Researcher: The target is carboxypeptidase Y inhibitor from Saccharomycetales: MTLITISQSLDEAFTKNKIVPDVVDDFETQGLLSIEYGPTELVTLGNTLSVSGTQDKPKIQLTLNSPTEDGKIESINEGDKFILVLTDPDAPSNSDHKWSEYLHWLVTDITLPNLKTESGEPEISHFIDAAQGKEVFKYEGPGPPPKTGKHRYVFLLFKQDPKVSKFEAPKDRPNWGTGTPSSGVRDWIKAQAPGSKLLAVNFFYAQNEDN

The starting minibinder is: DKRRLLVLPAPGGLMVALSVYPSGEGEIRVLERGSPELIYSRPVDARRYRTLMEAFQEESEAALAEVLR

Modelled complex:
Amino acid sequence: MTLITISQSLDEAFTKNKIVPDVVDDFETQGLLSIEYGPTELVTLGNTLSVSGTQDKPKIQLTLNSPTEDGKIESINEGDKFILVLTDPDAPSNSDHKWSEYLHWLVTDITLPNLKTESGEPEISHFIDAAQGKEVFKYEGPGPPPKTGKHRYVFLLFKQDPKVSKFEAPKDRPNWGTGTPSSGVRDWIKAQAPGSKLLAVNFFYAQNEDN
Amino acid sequence: DKRRLLVLPAPGGLMVALSVYPSGEGEIRVLERGSPELIYSRPVDARRYRTLMEAFQEESEAALAEVLR
Repeated sequence: MTLITISQSLDEAFTKNKIVPDVVDDFETQGLLSIEYGPTELVTLGNTLSVSGTQDKPKIQLTLNSPTEDGKIESINEGDKFILVLTDPDAPSNSDHKWSEYLHWLVTDITLPNLKTESGEPEISHFIDAAQGKEVFKYEGPGPPPKTGKHRYVFLLFKQDPKVSKFEAPKDRPNWGTGTPSSGVRDWIKAQAPGSKLLAVNFFYAQNEDN
Repeated sequence: DKRRLLVLPAPGGLMVALSVYPSGEGEIRVLERGSPELIYSRPVDARRYRTLMEAFQEESEAALAEVLR
């Protein structure tokens, strides 16, 4: 029996499903995104969920690892702001990326209330609520076309660099508005939100019933 | 709805979802990775939520296995 760390399990899932490098470059995982669309619809690092069950916004919570003495793990401070993304790198399919990445949800300037418990201890888990930010692109649930197989639906959470306070919004959902196939979240972050730190990633698959 | 939820990978190709409600009630759910189908669930004390969170922050699979028993 071989025990591996939770961080290694996350990294293996991202590599196996090509989230790295298709959507993001290799990164140091800072925590967990816990995502649920309903009591029986949890996002579990590459499971398949129904299209019908994922049409409404999910509930999202961030759990960070403890800050390490070497500084590998980010801390969350009062005034920090966050970017939440849902993106599909498989538009219109995994083998044809003409419309990839497809921007499904973009929320910037998210604040986290209640950084401390009532007893004054730091909170370990934080609700990520789009109502606490600027919803640049409203949630659009999975809509994979017929006969295109499974699409990856990738959630990402970034901590914003406080030195960058204004973002030019993507102009459209396909290709994040660039007109360049396969451009997506990492390109937009680099161009418009430089210095943002990727904290956590989770993902699921969905496909059209007529497949 | 202020339910706290932690979903993390566990040994043997499993996923664990630990939740606790503002009432103090908690629940552990165990699922097969890649499947929405529940293997089992049981109630847990809300204090075990903090113990599991601390085990996660220390990356301790042994503490996770203990909570799952």

Modeller: All structures and binding changes here are computational predictions, not measurements.

Researcher: What does L5Y do? Binder L5, in the first strand, lies against target S34 and E36 and makes backbone hydrogen bonds to S34 and Q61.

Modeller: It is expected to hurt. The variant has no reliable placement on the target, so I can only infer that an aromatic ring fits this site less well than leucine.

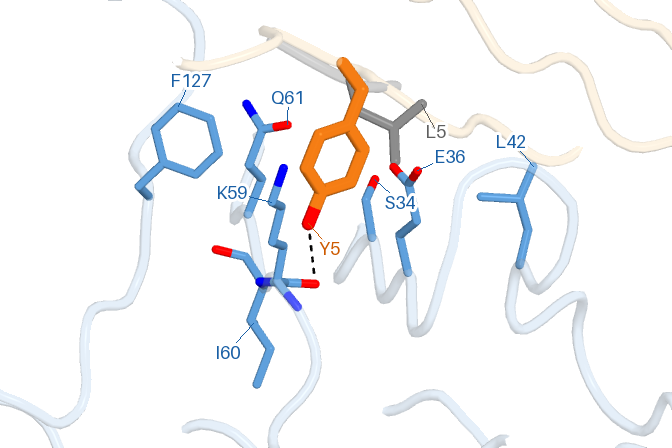
L5Y beside target S34, E36 and Q61, with the old side chain gray, the new one orange and target residues blue. Throughout, dashed lines are the polar contacts of just the one model drawn; a bond that most other predictions lack is treated as absent in the text.

Researcher: And L5E+R33L+F56Q? Besides L5, this changes loop residue R33, which grazes target T44, and helix residue F56, which rests on target I6, L32, T63 and N65.

Modeller: It ranks lower. The binder shifts, and although L33 meets target T44 and L45, E5 sits near the like-charged target E36 and Q56 holds no lasting contact. Repulsion and lost aromatic packing could both contribute.

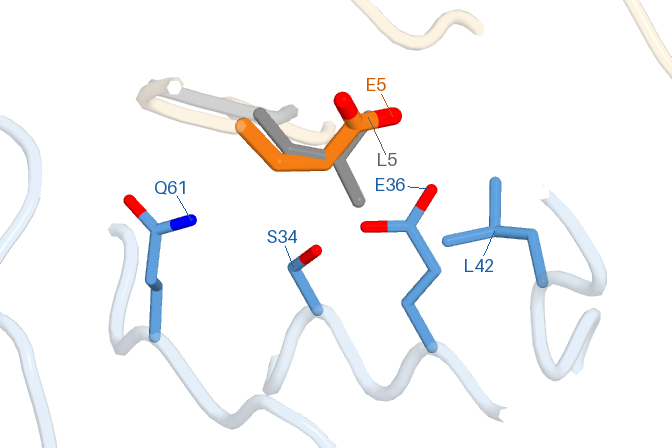
L5E with target S34, E36, L42 and Q61.

Researcher: What about V7W+P9M+Q57W? In the first strand, V7 contacts target S34, and P9 touches target I6, S9 and L45. Helix residue Q57 meets target I124 and hydrogen-bonds to the backbone of L64.

Modeller: Predicted affinity falls, and no dependable binding geometry emerges. Three larger side chains may crowd the interface, but their effects cannot be separated.

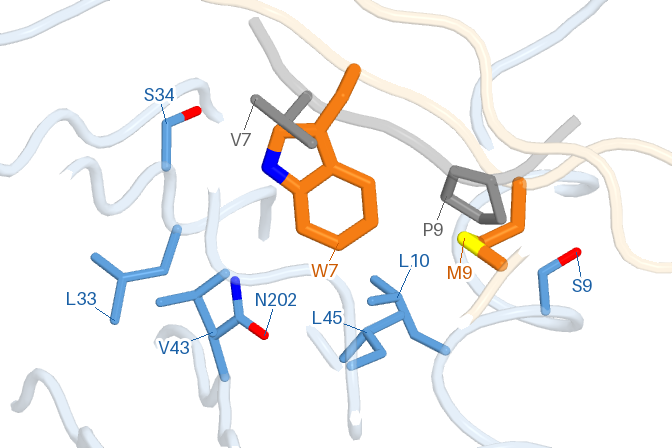
V7W and P9M near target S9, L10, S34 and L45.

Researcher: Suppose P9K alone replaces that proline beside target I6, S9 and L45.

Modeller: That is predicted to be very damaging, and the binder's position becomes uncertain. A long, charged lysine probably suits this largely nonpolar patch poorly, and it also removes proline's restraint on the backbone.

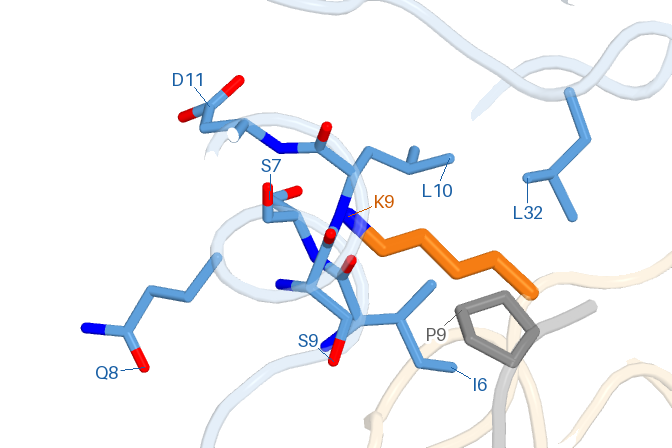
P9K laid onto the template's pose, near target I6, S9, L10 and L32.

Researcher: How does L6D fare? Binder L6, in the same strand, nestles against target L32 and T63.

Modeller: It ranks far lower, with no convincing complex. Aspartate offers less hydrophobic surface, and stripping water from its charge beside a leucine is likely to be costly.

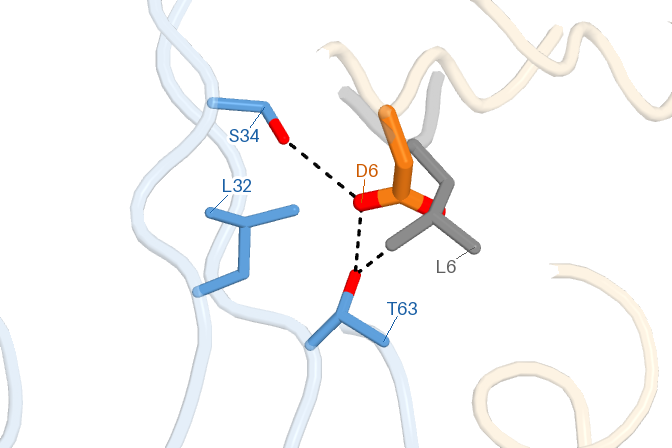
L6D with target L32, S34 and T63.

Researcher: What of L5H, at the leucine lying along target S34 and E36?

Modeller: It is expected to reduce affinity sharply. There is no trustworthy arrangement to inspect, but histidine and tyrosine together suggest that a flat ring with a polar group substitutes poorly for leucine here.

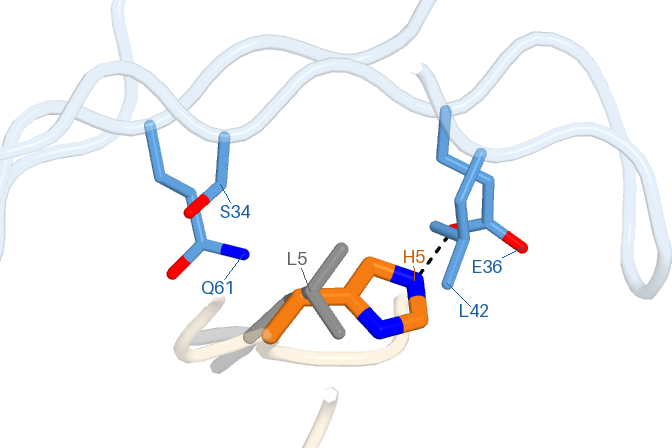
L5H beside target S34, E36, L42 and Q61.

Researcher: And G34E? This binder loop glycine only brushes target T44 and N47.

Modeller: Predicted affinity rises, and this variant becomes the template. E34 forms a salt bridge with target K16, and binder R33 gains a backbone hydrogen bond to target T44, though Q57 loses its bond to target L64. Reaching a complementary charge plausibly helps anchor the loop.

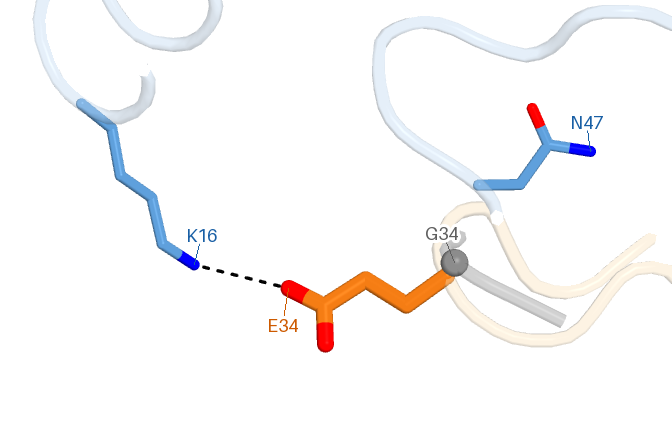
G34E with target K16 and N47.

Researcher: On that template, what does L5K+L8I do? L5 contacts target S34, E36 and Q61, while L8, further along the strand, hardly reaches target L32.

Modeller: The pair is expected to hurt considerably. K5 makes a salt bridge with target E36 and I8 meets target I6, but binder R3 loses its own bridge to E36. Lysine may merely take over an existing charge partner while sacrificing leucine's fit, though L8I could share the blame.

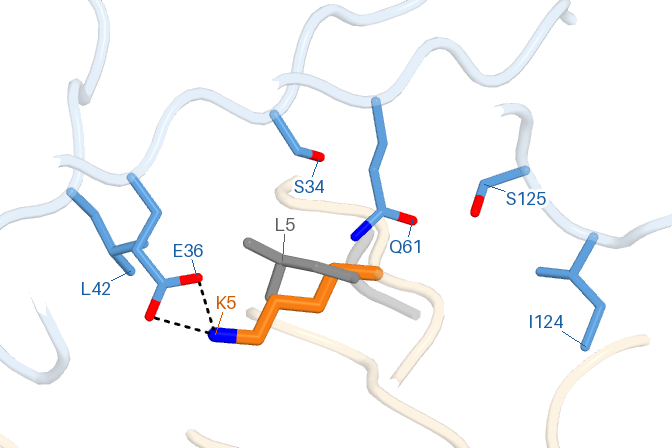
L5K among target S34, E36, Q61 and S125.

Researcher: Consider L31Y+M53R+E59H. L31, in the third strand, skims target L42. In the helix, M53 leans on target I124, and E59 has no stable partner.

Modeller: Predicted affinity falls steeply. Y31 rests on target L42, R53 still meets I124, and H59 grazes S7 and N65, while binder R33 loses its packing against target T44. These modest changes do not explain so large a drop.

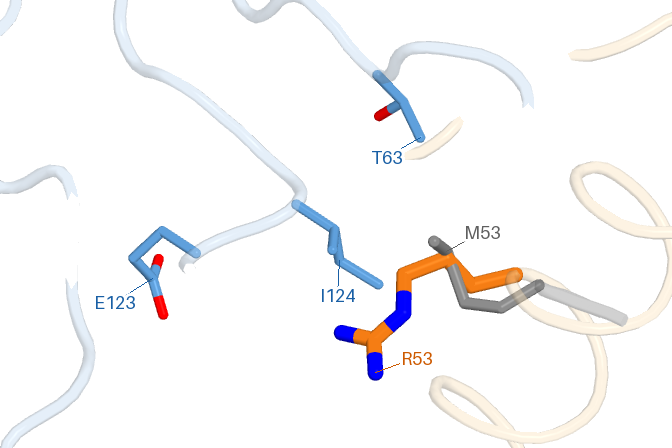
M53R near target T63, E123 and I124.

Researcher: What happens with P36W? That loop proline sits against target N47.

Modeller: The variant ranks much lower and cannot be placed with confidence. Tryptophan may be too bulky for the space between this loop and the target.

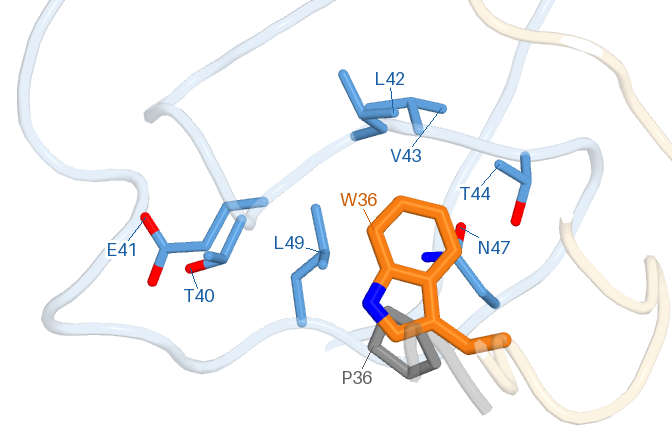
P36W with target T40, E41, L42 and N47.

Researcher: And P9R+R33E+E59N? P9 touches target I6, S9 and L45, R33 packs and hydrogen-bonds at target T44, and E59 remains unengaged.

Modeller: This is predicted to be highly damaging. The binder shifts, with E33 against target T44 and N47 and N59 against target L3. R9 keeps only L45 of proline's partners, and the bridge from binder E34 to target K16 disappears. As with lysine, a long charged residue at position 9 looks unsuitable, although this variant does not isolate it.

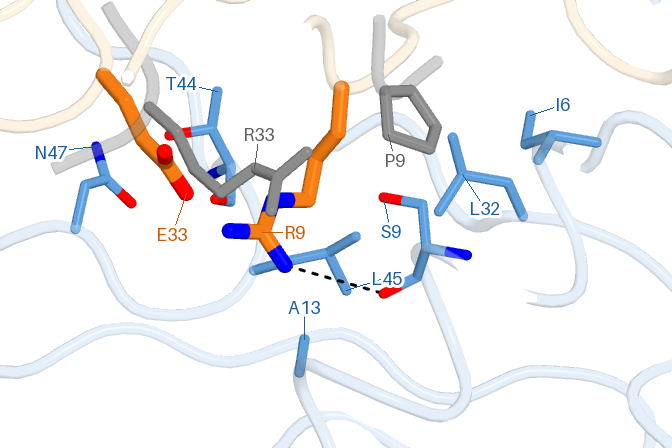
P9R and R33E near target I6, S9, T44, L45 and N47.

Researcher: What about I39R+R50P+E59R? Neither I39, in the fourth strand, nor E59 holds a lasting contact, and loop residue R50 just reaches target E121.

Modeller: Together they are expected to enhance affinity, and all three enter the template. None of the new residues engages the target steadily. The binder shifts so that V7 lies on target L42 and T44, giving up its backbone bond to S34. The benefit may be indirect, perhaps through proline shaping the loop, but the contacts do not settle it.

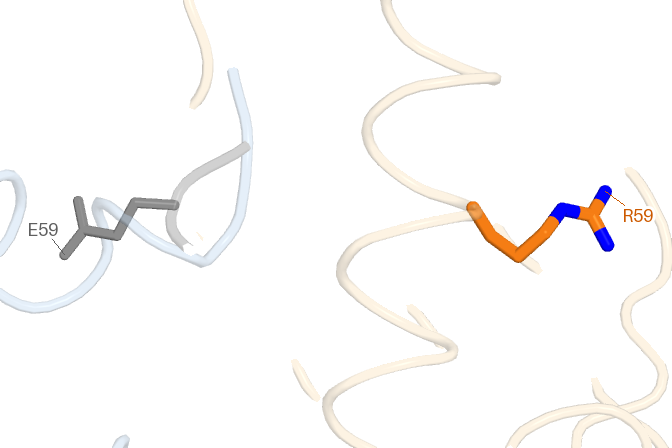
E59R with the old binder laid onto the new pose and no target residue close enough to draw.

Researcher: How about K2V+L6T+L8Y? Near the binder's N-terminus, K2 rests on target F127. L6 contacts target L32 and T63, and L8 now contacts target I6 and L32.

Modeller: It ranks far below the template. V2 keeps target F127 and T6 hydrogen-bonds to target T63, while Y8 retains I6, but neither T6 nor Y8 packs against target L32. Taken with L6D, this suggests that the patch favors aliphatic cover over polar groups.

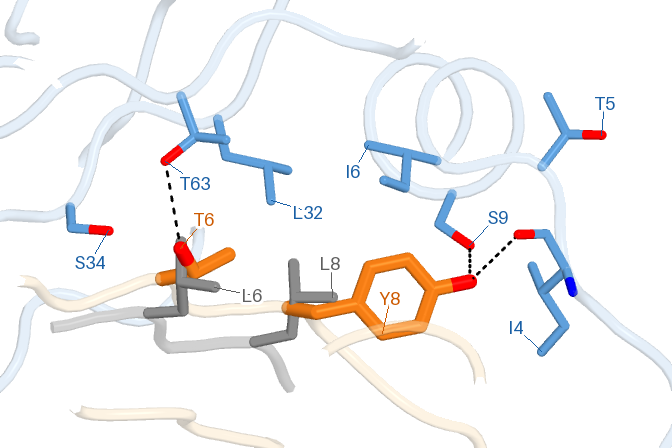
L8Y and L6T with target I6, L32 and T63.

Researcher: What does L5Q+L31F+E34L give? L5 contacts target S34, E36 and Q61, and L31 touches target T40. E34 now lies against target N47 and bonds to the backbone of T48.

Modeller: A large fall in predicted affinity. The binder docks differently, with Q5 by target L64 and S66, F31 on I124, and L34 at the S34, E36 and Q61 surface that the first strand occupies in the template. These contacts probably reflect loss of the preferred arrangement, with no single mutation clearly responsible.

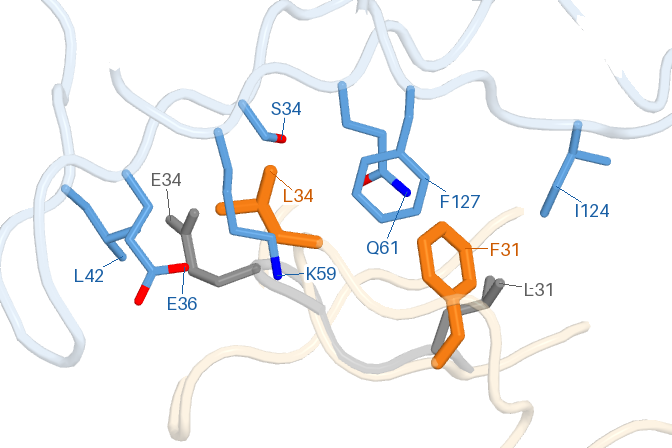
E34L and L31F, with the old binder laid onto the new pose, near target S34, E36, Q61 and I124.

Researcher: And R33H alone? Binder R33 hydrogen-bonds to target T44 and the backbone of L45, and leans on N47.

Modeller: It is predicted to be tolerated, ranking about level, so the template keeps arginine. H33 bonds to the backbone of target T44 and sits against T44 and N47, apparently preserving enough of arginine's role.

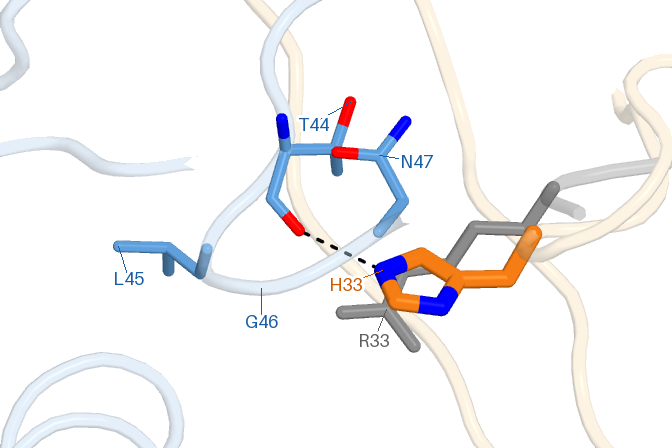
R33H beside target T44, L45, G46 and N47.

Researcher: What of R3V+R29Q? Loop residue R3 forms a salt bridge with target E36, lies near the positive K59 and makes a backbone bond to Q61. R29, in the third strand, bonds to the backbone of target P39.

Modeller: Predicted affinity is essentially unchanged, and the template stays. V3 keeps the backbone bond to target Q61, while Q29 has no steady partner. Losing the salt bridge may be offset by relief from repulsion, or by binder T51's new contacts with target S66 and I124.

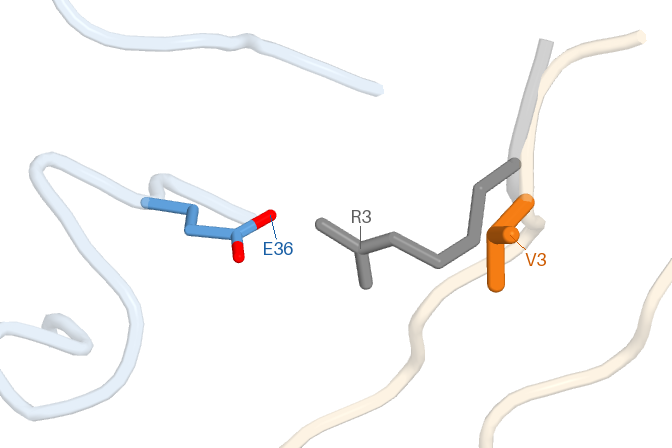
R3V with target E36.

Researcher: How does K2N+P36Q do? These loop residues rest on target F127 and T40, respectively.

Modeller: The pair is expected to help and is carried forward. N2 only brushes target F127, but Q36 lies along target T40, E41 and L42 and hydrogen-bonds to the backbones of the latter two. Binder M53 also gains packing against target G31 and L32. A flexible amide may fit where tryptophan does not, though K2N's share is unknown.

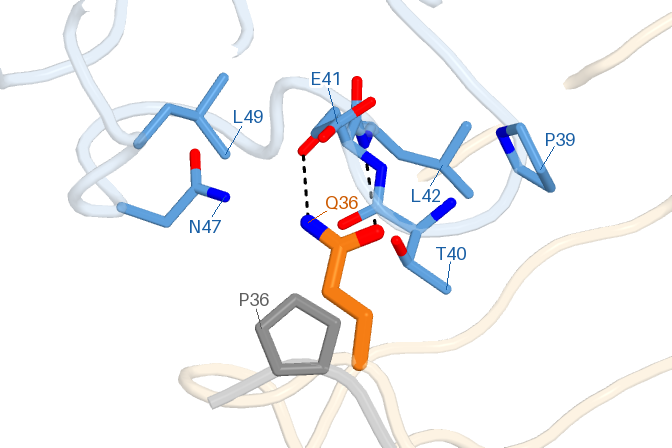
P36Q with target T40, E41 and L42.

Researcher: Which design ranks highest overall?

Modeller: The one carrying K2N+G34E+P36Q+I39R+R50P+E59R, which ranks far above the start and has a confidently predicted interface: DNRRLLVLPAPGGLMVALSVYPSGEGEIRVLERESQELRYSRPVDARRYPTLMEAFQERSEAALAEVLR

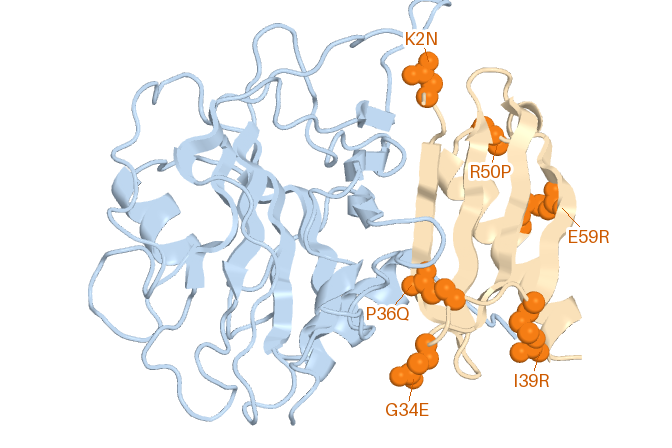
The whole final complex, with the target pale blue, the binder pale orange and side chains that differ from the start as orange spheres.

Researcher: So what does this target want from a binder?

Modeller: The predictions favor a nonpolar first strand without aromatic bulk. Binder L5 makes backbone bonds to target S34 and Q61, L6 covers target L32 and T63, L8 meets target I4 and I6, and V7 and P9 lie on the patch formed by target L42, T44 and L45. The helix adds hydrophobic packing, with M53 and F56 around target L32, and L64 and L68 on target L3, while Q57 and E61 bond to the target's N-terminal backbone.

In the loop, they favor polar side chains: arginine or histidine at 33 to bond with target T44, glutamate at 34, and glutamine at 36, seen only alongside K2N. Glutamate's salt bridge does not persist in the final model, so its role there is less clear.

They argue against tyrosine or histidine at 5, aspartate at 6, lysine at 9 and tryptophan at 36. Variants with a charge at 5 also rank lower, though always with other mutations. A new salt bridge or hydrogen bond does not appear to repay the loss of the strand's leucines.